# Reading a minibinder's interface with ribosomal protein bL21c

The binder covers a patch of strands and loops on large ribosomal subunit protein bL21c, where nonpolar side chains lie among polar and charged ones.

Target sequence: MLYAIIEASGKQLWIEPGFFYDLNRIEANPGDSIFFERVLLVKNNEEILVGNPCLSRVKVEATVLRHLRAKKVLVYKMKPKKGTRLKQGHRQDLTRIMINSIHINNKVVTK

Starting binder, a 67-residue minibinder: GELRFEEFLAENPAAFFSAVLHEMQEIVRSSEDPEEAGYRLIERVSGENRELAELLKRVFADLLRLR

The predicted pose of the binder on its target:
């Protein structure tokens, strides 16, 4: 089984080639190829490589599919009384990406 | 010794995650009861973060299988 764990936006994500994922907004256009270089772990069949903290020789290639917005998150809004901070509804900007391949030492891992 | 996971997490999430993975590897290598020790570590580290807990459990299962 081939998968990797990447770090994006301070979160750890399990990714596999051929699947799509929604991430916090990435400044790239639909159709663009991008690489994730903060790879924390890769498993290639019977081999697991663990980074310290990142695997510098591993990169994950992805294609930007589209941009979208997450569903509105309802946050209770309290009236200001003594300068209390207001929290209001927020929709997170997201980018959908397709994971194309995992590269180890600049070579695509085919499995 | 006492790990400063909270301080480590606040400053460098990648380094924190990497430290957890290396601790899991050490548990697999040298613990008398790696499953108990590993799941205890995962519970401590993930707290109520279910997504992190599930991710760590999947990785730990692979580490156990490949030891």
């Amino acid at each position: 089984m081939l998968y990797a764990i990447i770090e994006a936006s301070g979160k750890q994500l399990w990714i596999e080639p051929g699947f799509f994922y929604d991430l916090n907004r990435i400044e790239a256009n639909p159709g663009d190829s991008i690489f994730f270089e903060r790879v924390l772990l890769v498993k290639n069949n019977e081999e697991i490589l663990v980074g310290n903290p990142c695997l510098s020789r591993v990169k994950v290639e992805a294609t930007v599919l589209r941009h979208l917005r997450a569903k509105k998150v309802l946050v209770y809004k309290m009236k200001p009384k003594k300068g209390t901070r207001l929290k209001q509804g927020h929709r997170q900007d997201l980018t959908r990406i397709m994971i194309n391949s995992i590269h180890i030492n600049n070579k695509v891992v085919t499995k | 010794g006492e790990l400063r996971f909270e301080e480590f997490l606040a400053e460098n999430p990648a380094a924190f995650f990497s430290a957890v993975l290396h601790e899991m590897q050490e548990i697999v290598r040298s613990s008398e009861d790696p499953e108990e020790a590993g799941y205890r570590l995962i519970e401590r580290v993930s707290g109520e973060n279910r997504e992190l807990a599930e991710l760590l459990k999947r990785v730990f299962a692979d580490l156990l299988r490949l030891r």

Binder helix 2 lies along the target's I5, L40, L41, V50 and P53, while helix 4 meets its Y3, W14, K43 and I48, among others. Every structure and outcome here is predicted by computation, and none has been measured. Each trial makes one or more swaps in the incumbent, the best binder so far, and is compared with it.

## Trial 1

What does L52V do in binder helix 4?

By the model, binding is about as likely as before. Leucine only grazes the target's Q12, and the shorter valine loses that touch at little apparent cost. The starting design remains the incumbent.

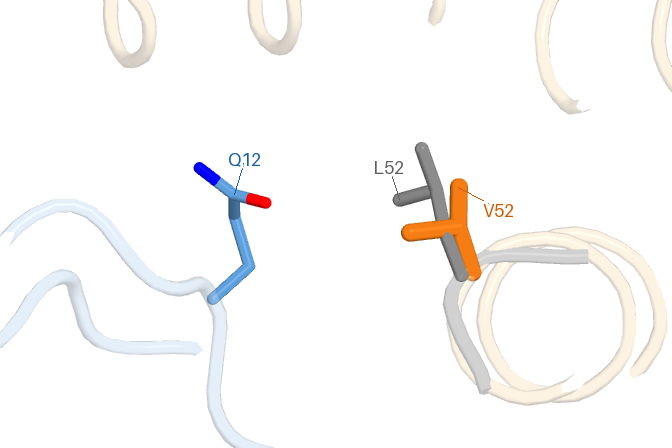
L52V beside target Q12, with the old side chain gray, the new one orange and target residues blue. Throughout, dashed lines are the polar contacts of just the one model drawn; a bond that most other predictions lack is treated as absent in the text.

## Trial 2

How does L52M fare at the same position?

The model finds this variant more likely to bind, and it becomes the incumbent. Methionine is more flexible than leucine, but it merely brushes the target's Q12 too, so the contacts leave the gain unexplained.

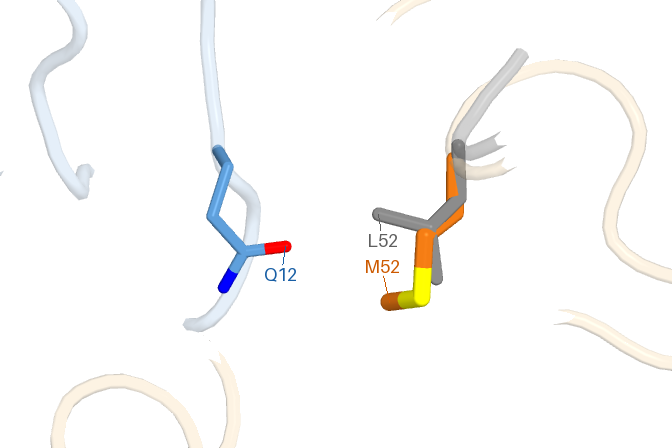
L52M beside target Q12.

## Trial 3

What follows from F17H + L66E, in helices 2 and 4?

Predicted binding becomes far less likely, and the model cannot place the binder reliably. Binder F17 rests against target I5, Q12 and L40, and binder L66 against target E46 and I48. Both swaps make a nonpolar contact polar, and the glutamate might also repel E46. Either could be responsible.

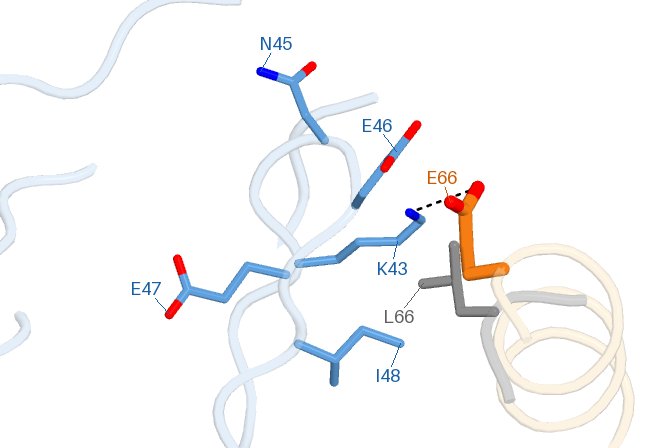
L66E with target K43, N45, E46, E47 and I48.

## Trial 4

Does A14W + R65D, again spanning helices 2 and 4, change the prediction?

The pair is much less likely to bind, by the model. Tryptophan reaches target E7, R38 and P53 but loses the alanine's backbone hydrogen bond to E7. Aspartate removes a positive charge near target K43 without forming a lasting contact. Crowding at position 14 is plausible, though neither swap is isolated.

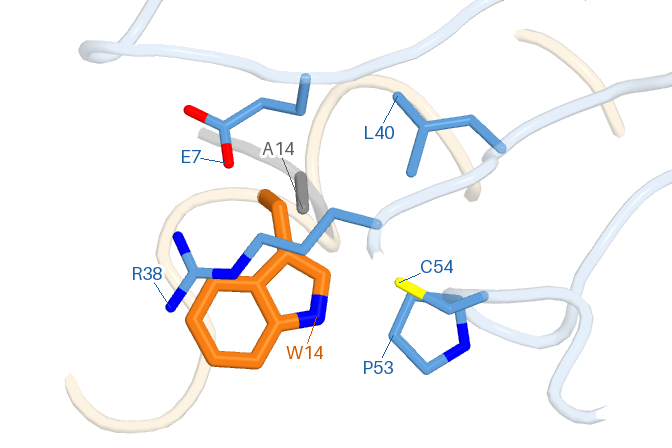
A14W among target E7, R38, L40, P53 and C54.

## Trial 5

What happens with P13V + S18K in helix 2, plus L55P + L66M in helix 4?

The modelled chance of binding falls sharply, and no dependable complex emerges. In the incumbent, binder S18 hydrogen-bonds to the backbone of target G51, while binder L55 lies against target I5, Q12 and W14. Proline could disrupt helix 4 and lysine could crowd G51, but the blame cannot be divided.

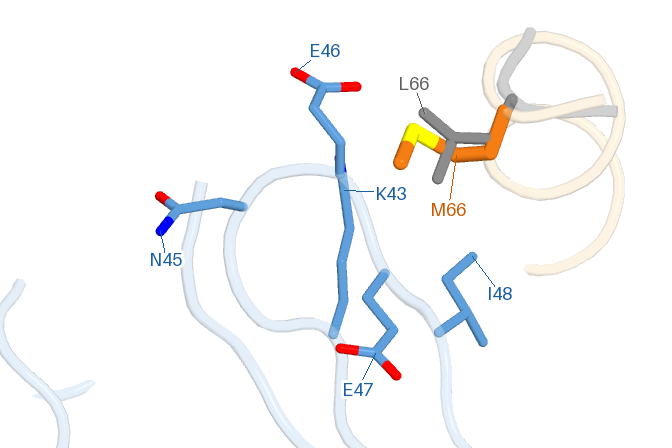
L66M laid onto the earlier design's pose, near target K43, E46 and I48.

## Trial 6

How does the binder respond to A14V + L21W + H22Q + R58L?

It is far less likely to bind, by the model, and its placement is uncertain. The swaps enlarge binder A14 and L21, the latter facing target L41 and V50. They also replace H22, which hydrogen-bonds to target G51 and N52, and R58, which pairs with target E16. Added bulk or lost polar bonds could each matter.

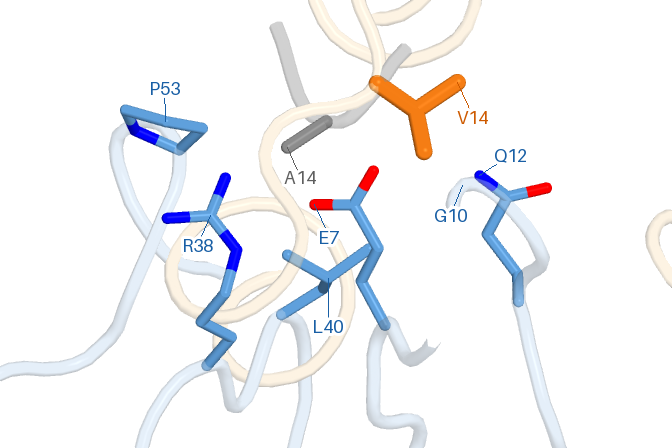
A14V laid onto the earlier design's pose, near target E7, R38, L40 and P53.

## Trial 7

What does S18I do on its own in helix 2?

Binding becomes much less likely in the model. Isoleucine contacts target L40, G51 and P53, but has no hydroxyl to keep serine's hydrogen bond to the G51 backbone. Nearby, binder A14 loses target P53 and binder H22 loses its bond to target N52, suggesting that the larger side chain nudges the helix out of position.

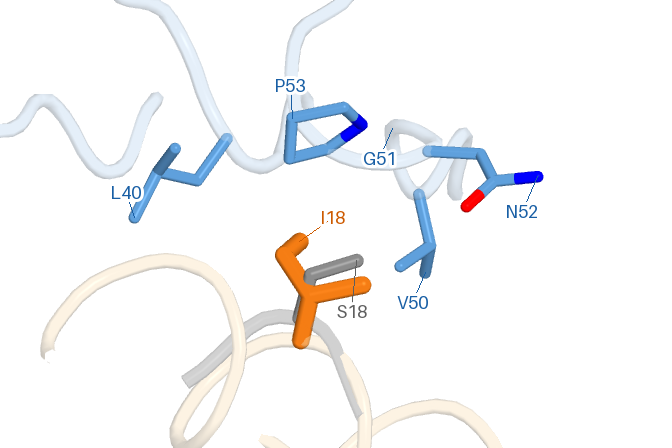
S18I with target L40, V50, G51, N52 and P53.

## Trial 8

Where does A61E, in helix 4, leave the design?

Its predicted chance of binding is essentially unchanged, so the incumbent stays. Neither alanine nor glutamate engages the target consistently, which probably explains why the charge is tolerated.

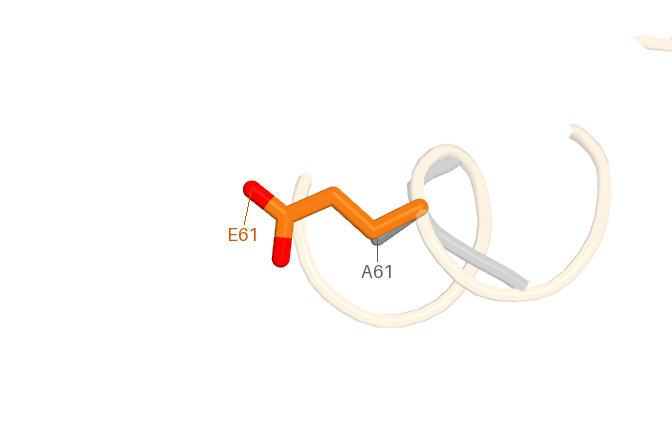
A61E, with no target residue close enough to be drawn.

## Trial 9

What comes of N12G + S18T + E48I + L55I, spread over a loop and helices 2, 3 and 4?

The combination is more likely to bind, by the model, and all its swaps enter the incumbent. Threonine lacks serine's hydrogen bond but nestles against target L40, V50, G51 and P53, while binder A14 gains L40. Binder I55 keeps target I5 and Q12 and trades W14 for L13. Binder positions 12 and 48 stay off the interface. Snugger packing may help, but no swap can claim the credit alone.

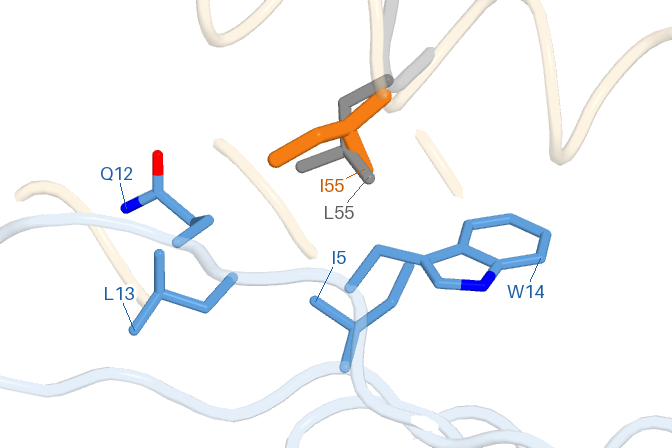
L55I with target I5, Q12, L13 and W14.

## Trial 10

How does F17E fare in helix 2?

The model rates binding far less likely and finds no trustworthy arrangement for the complex. The phenylalanine ring covers target I5, Q12 and L40. Putting a charge on this largely nonpolar patch probably costs both the packing and the energy needed to strip water from glutamate.

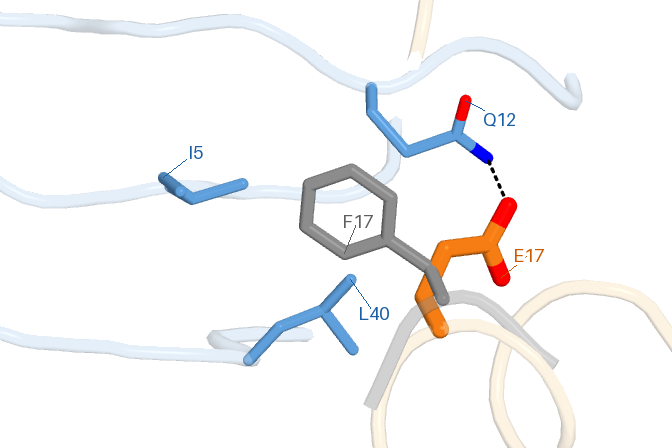
F17E with target I5, Q12 and L40.

## Trial 11

What is the effect of A14S + L21H + Q25T in helix 2, together with L66I in helix 4?

This variant is much less likely to bind, by the model. Serine hydrogen-bonds to target E7 and R38, and histidine keeps target L41 and V50. However, binder positions 14 and 18 lose target L40, binder H22 loses its bond to target G51, and positions 25 and 66 loosen their contacts. The new polar bonds apparently cannot offset these losses.

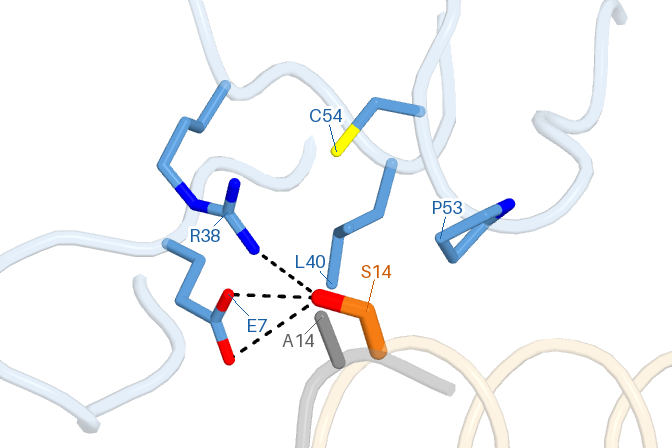
A14S among target E7, R38, L40, P53 and C54.

## Trial 12

What happens when neighbors in helix 2 change through P13K + A14G?

The modelled likelihood of binding drops. Glycine keeps the backbone bond to target E7 but has no methyl group for L40 and P53, and lysine only skims target E7, G10 and Q12. The binder's N-terminus picks up target D32, S33 and F35, without an overall gain. Lost packing or glycine's weak helix preference may contribute.

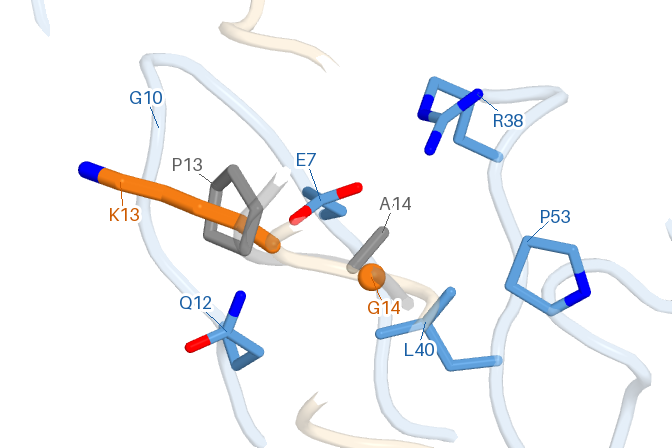
P13K + A14G with target E7, G10, Q12, R38, L40 and P53.

## Trial 13

And what does A14R do alone?

It leaves the binder far less likely to bind, by the model. Arginine forms a salt bridge with target E7, but gives up the backbone hydrogen bond and sits near the positive target R38. Binder T18 also loses target V50 and G51. The site seems too tight for a long side chain, even one with a charge partner.

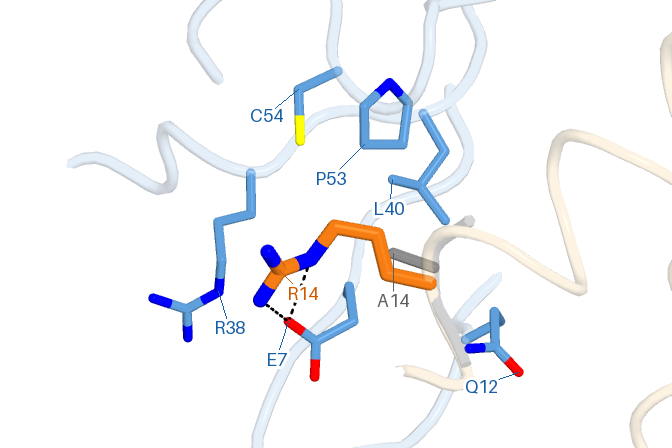
A14R among target E7, Q12, R38, L40, P53 and C54.

## Trial 14

Does R65Q, near the end of helix 4, make a difference?

The predicted odds of binding hardly move, and the incumbent stands. Glutamine removes the positive charge beside target K43, which binder L66 now contacts. That repulsion was probably minor.

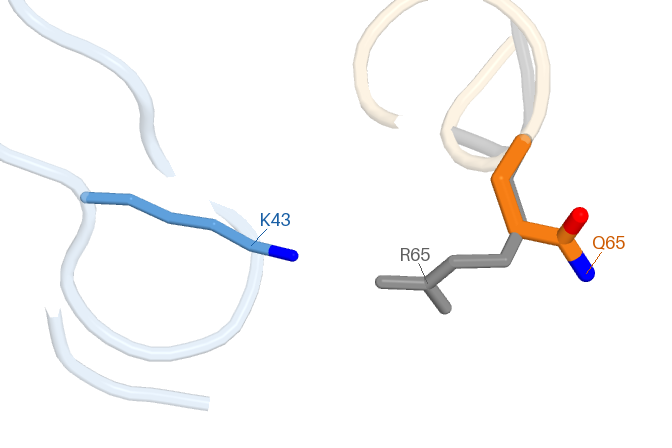
R65Q beside target K43.

## Trial 15

How does L21A + E26R turn out in helix 2?

By the model, the pair is more likely to bind, and both swaps carry forward. Alanine keeps target V50 and releases L41, which binder F17 now reaches. Binder Q25 gains a hydrogen bond to the backbone of target I48, and binder D62 also meets that residue. The smaller side chain may let the helix settle closer, although R26, which stays off the interface, could contribute indirectly.

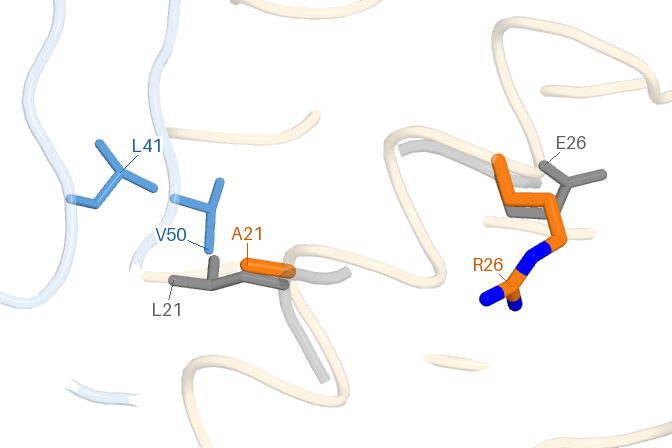
L21A + E26R, with target L41 and V50.

## Trial 16

What results from A14W + T18W + Q25F in helix 2, along with M52L in helix 4?

Binding is much less likely, according to the model. Binder W14 spreads from target E7 to C54, while W18 leaves threonine's contacts for target N52. F25 touches target I48 and V50 but cannot keep glutamine's hydrogen bond, and L52 leans on target Q12. Binder F17, A21 and H22 each lose an interaction, suggesting that the large rings prop the helix away.

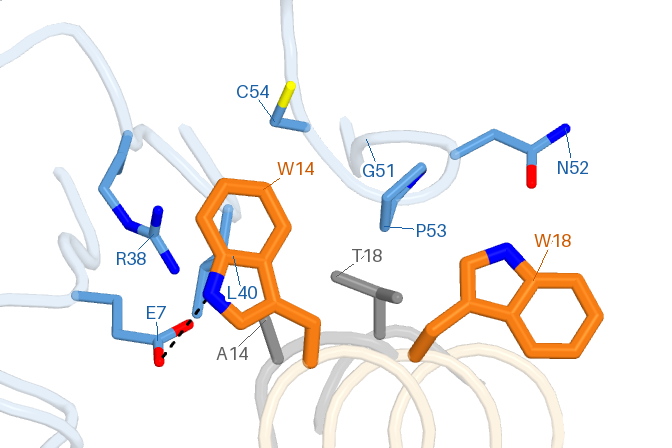
A14W + T18W with target E7, R38, L40, G51, N52, P53 and C54.

## Trial 17

What does F17T do in helix 2?

The model judges it less likely to bind. Phenylalanine spans target I5, Q12, L40 and L41, whereas threonine reaches only L40. It appears too small to fill the site.

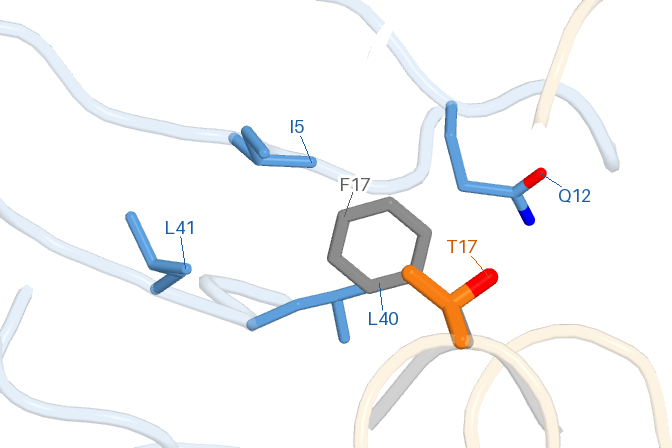
F17T with target I5, Q12, L40 and L41.

## Trial 18

How does H22R, also in helix 2, compare?

It is about as likely to bind, by the model, and the incumbent is kept. Arginine preserves the contact with target V50 and the hydrogen bond to the G51 backbone, which may be enough. It touches target N52 without histidine's hydrogen bond, and binder A14 loses its bond to target E7.

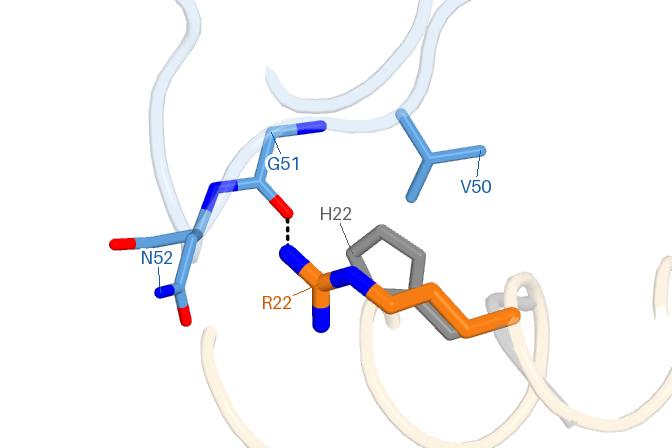
H22R with target V50, G51 and N52.

## What this target wants

The best design is the incumbent from trial 15, carrying N12G + S18T + L21A + E26R + E48I + L52M + L55I. It is predicted to be far more likely to bind than the starting design, with a confidently modelled interface.

Final binder: GELRFEEFLAEGPAAFFTAVAHEMQRIVRSSEDPEEAGYRLIERVSGINREMAEILKRVFADLLRLR

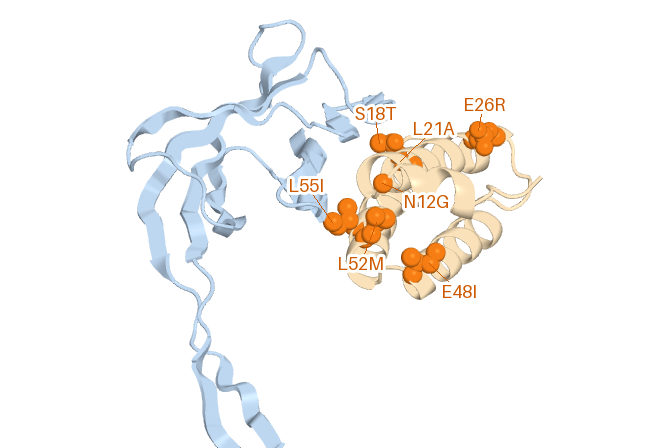
The final complex, with the target pale blue, the binder pale orange and side chains that differ from the start as orange spheres.

On helix 2, the predictions favor one large nonpolar anchor among small side chains. Binder F17 covers target I5, Q12, L40 and L41. Alanine suits position 14, beside target E7, L40 and P53, and every variant replacing it fares worse. Threonine at 18 and alanine at 21 fit against target V50, though each arrives with other swaps. Position 22 accepts histidine or arginine, both bonding to the target's G51 backbone, and Q25 bonds to its I48 backbone.

On helix 4, the favored design sets nonpolar I55, V59, L63 and L66 against target I5, L41 and I48. Binder E51 and D62 pair with target K11 and K43, and binder R58 rests on target W14. Most of these are not tested singly. Methionine is preferred at binder position 52 for unclear reasons, while 61 and 65 tolerate the single swaps tried.

The predictions argue against shrinking or charging binder F17 and against bulky side chains at 14 or 18, even when those add new contacts.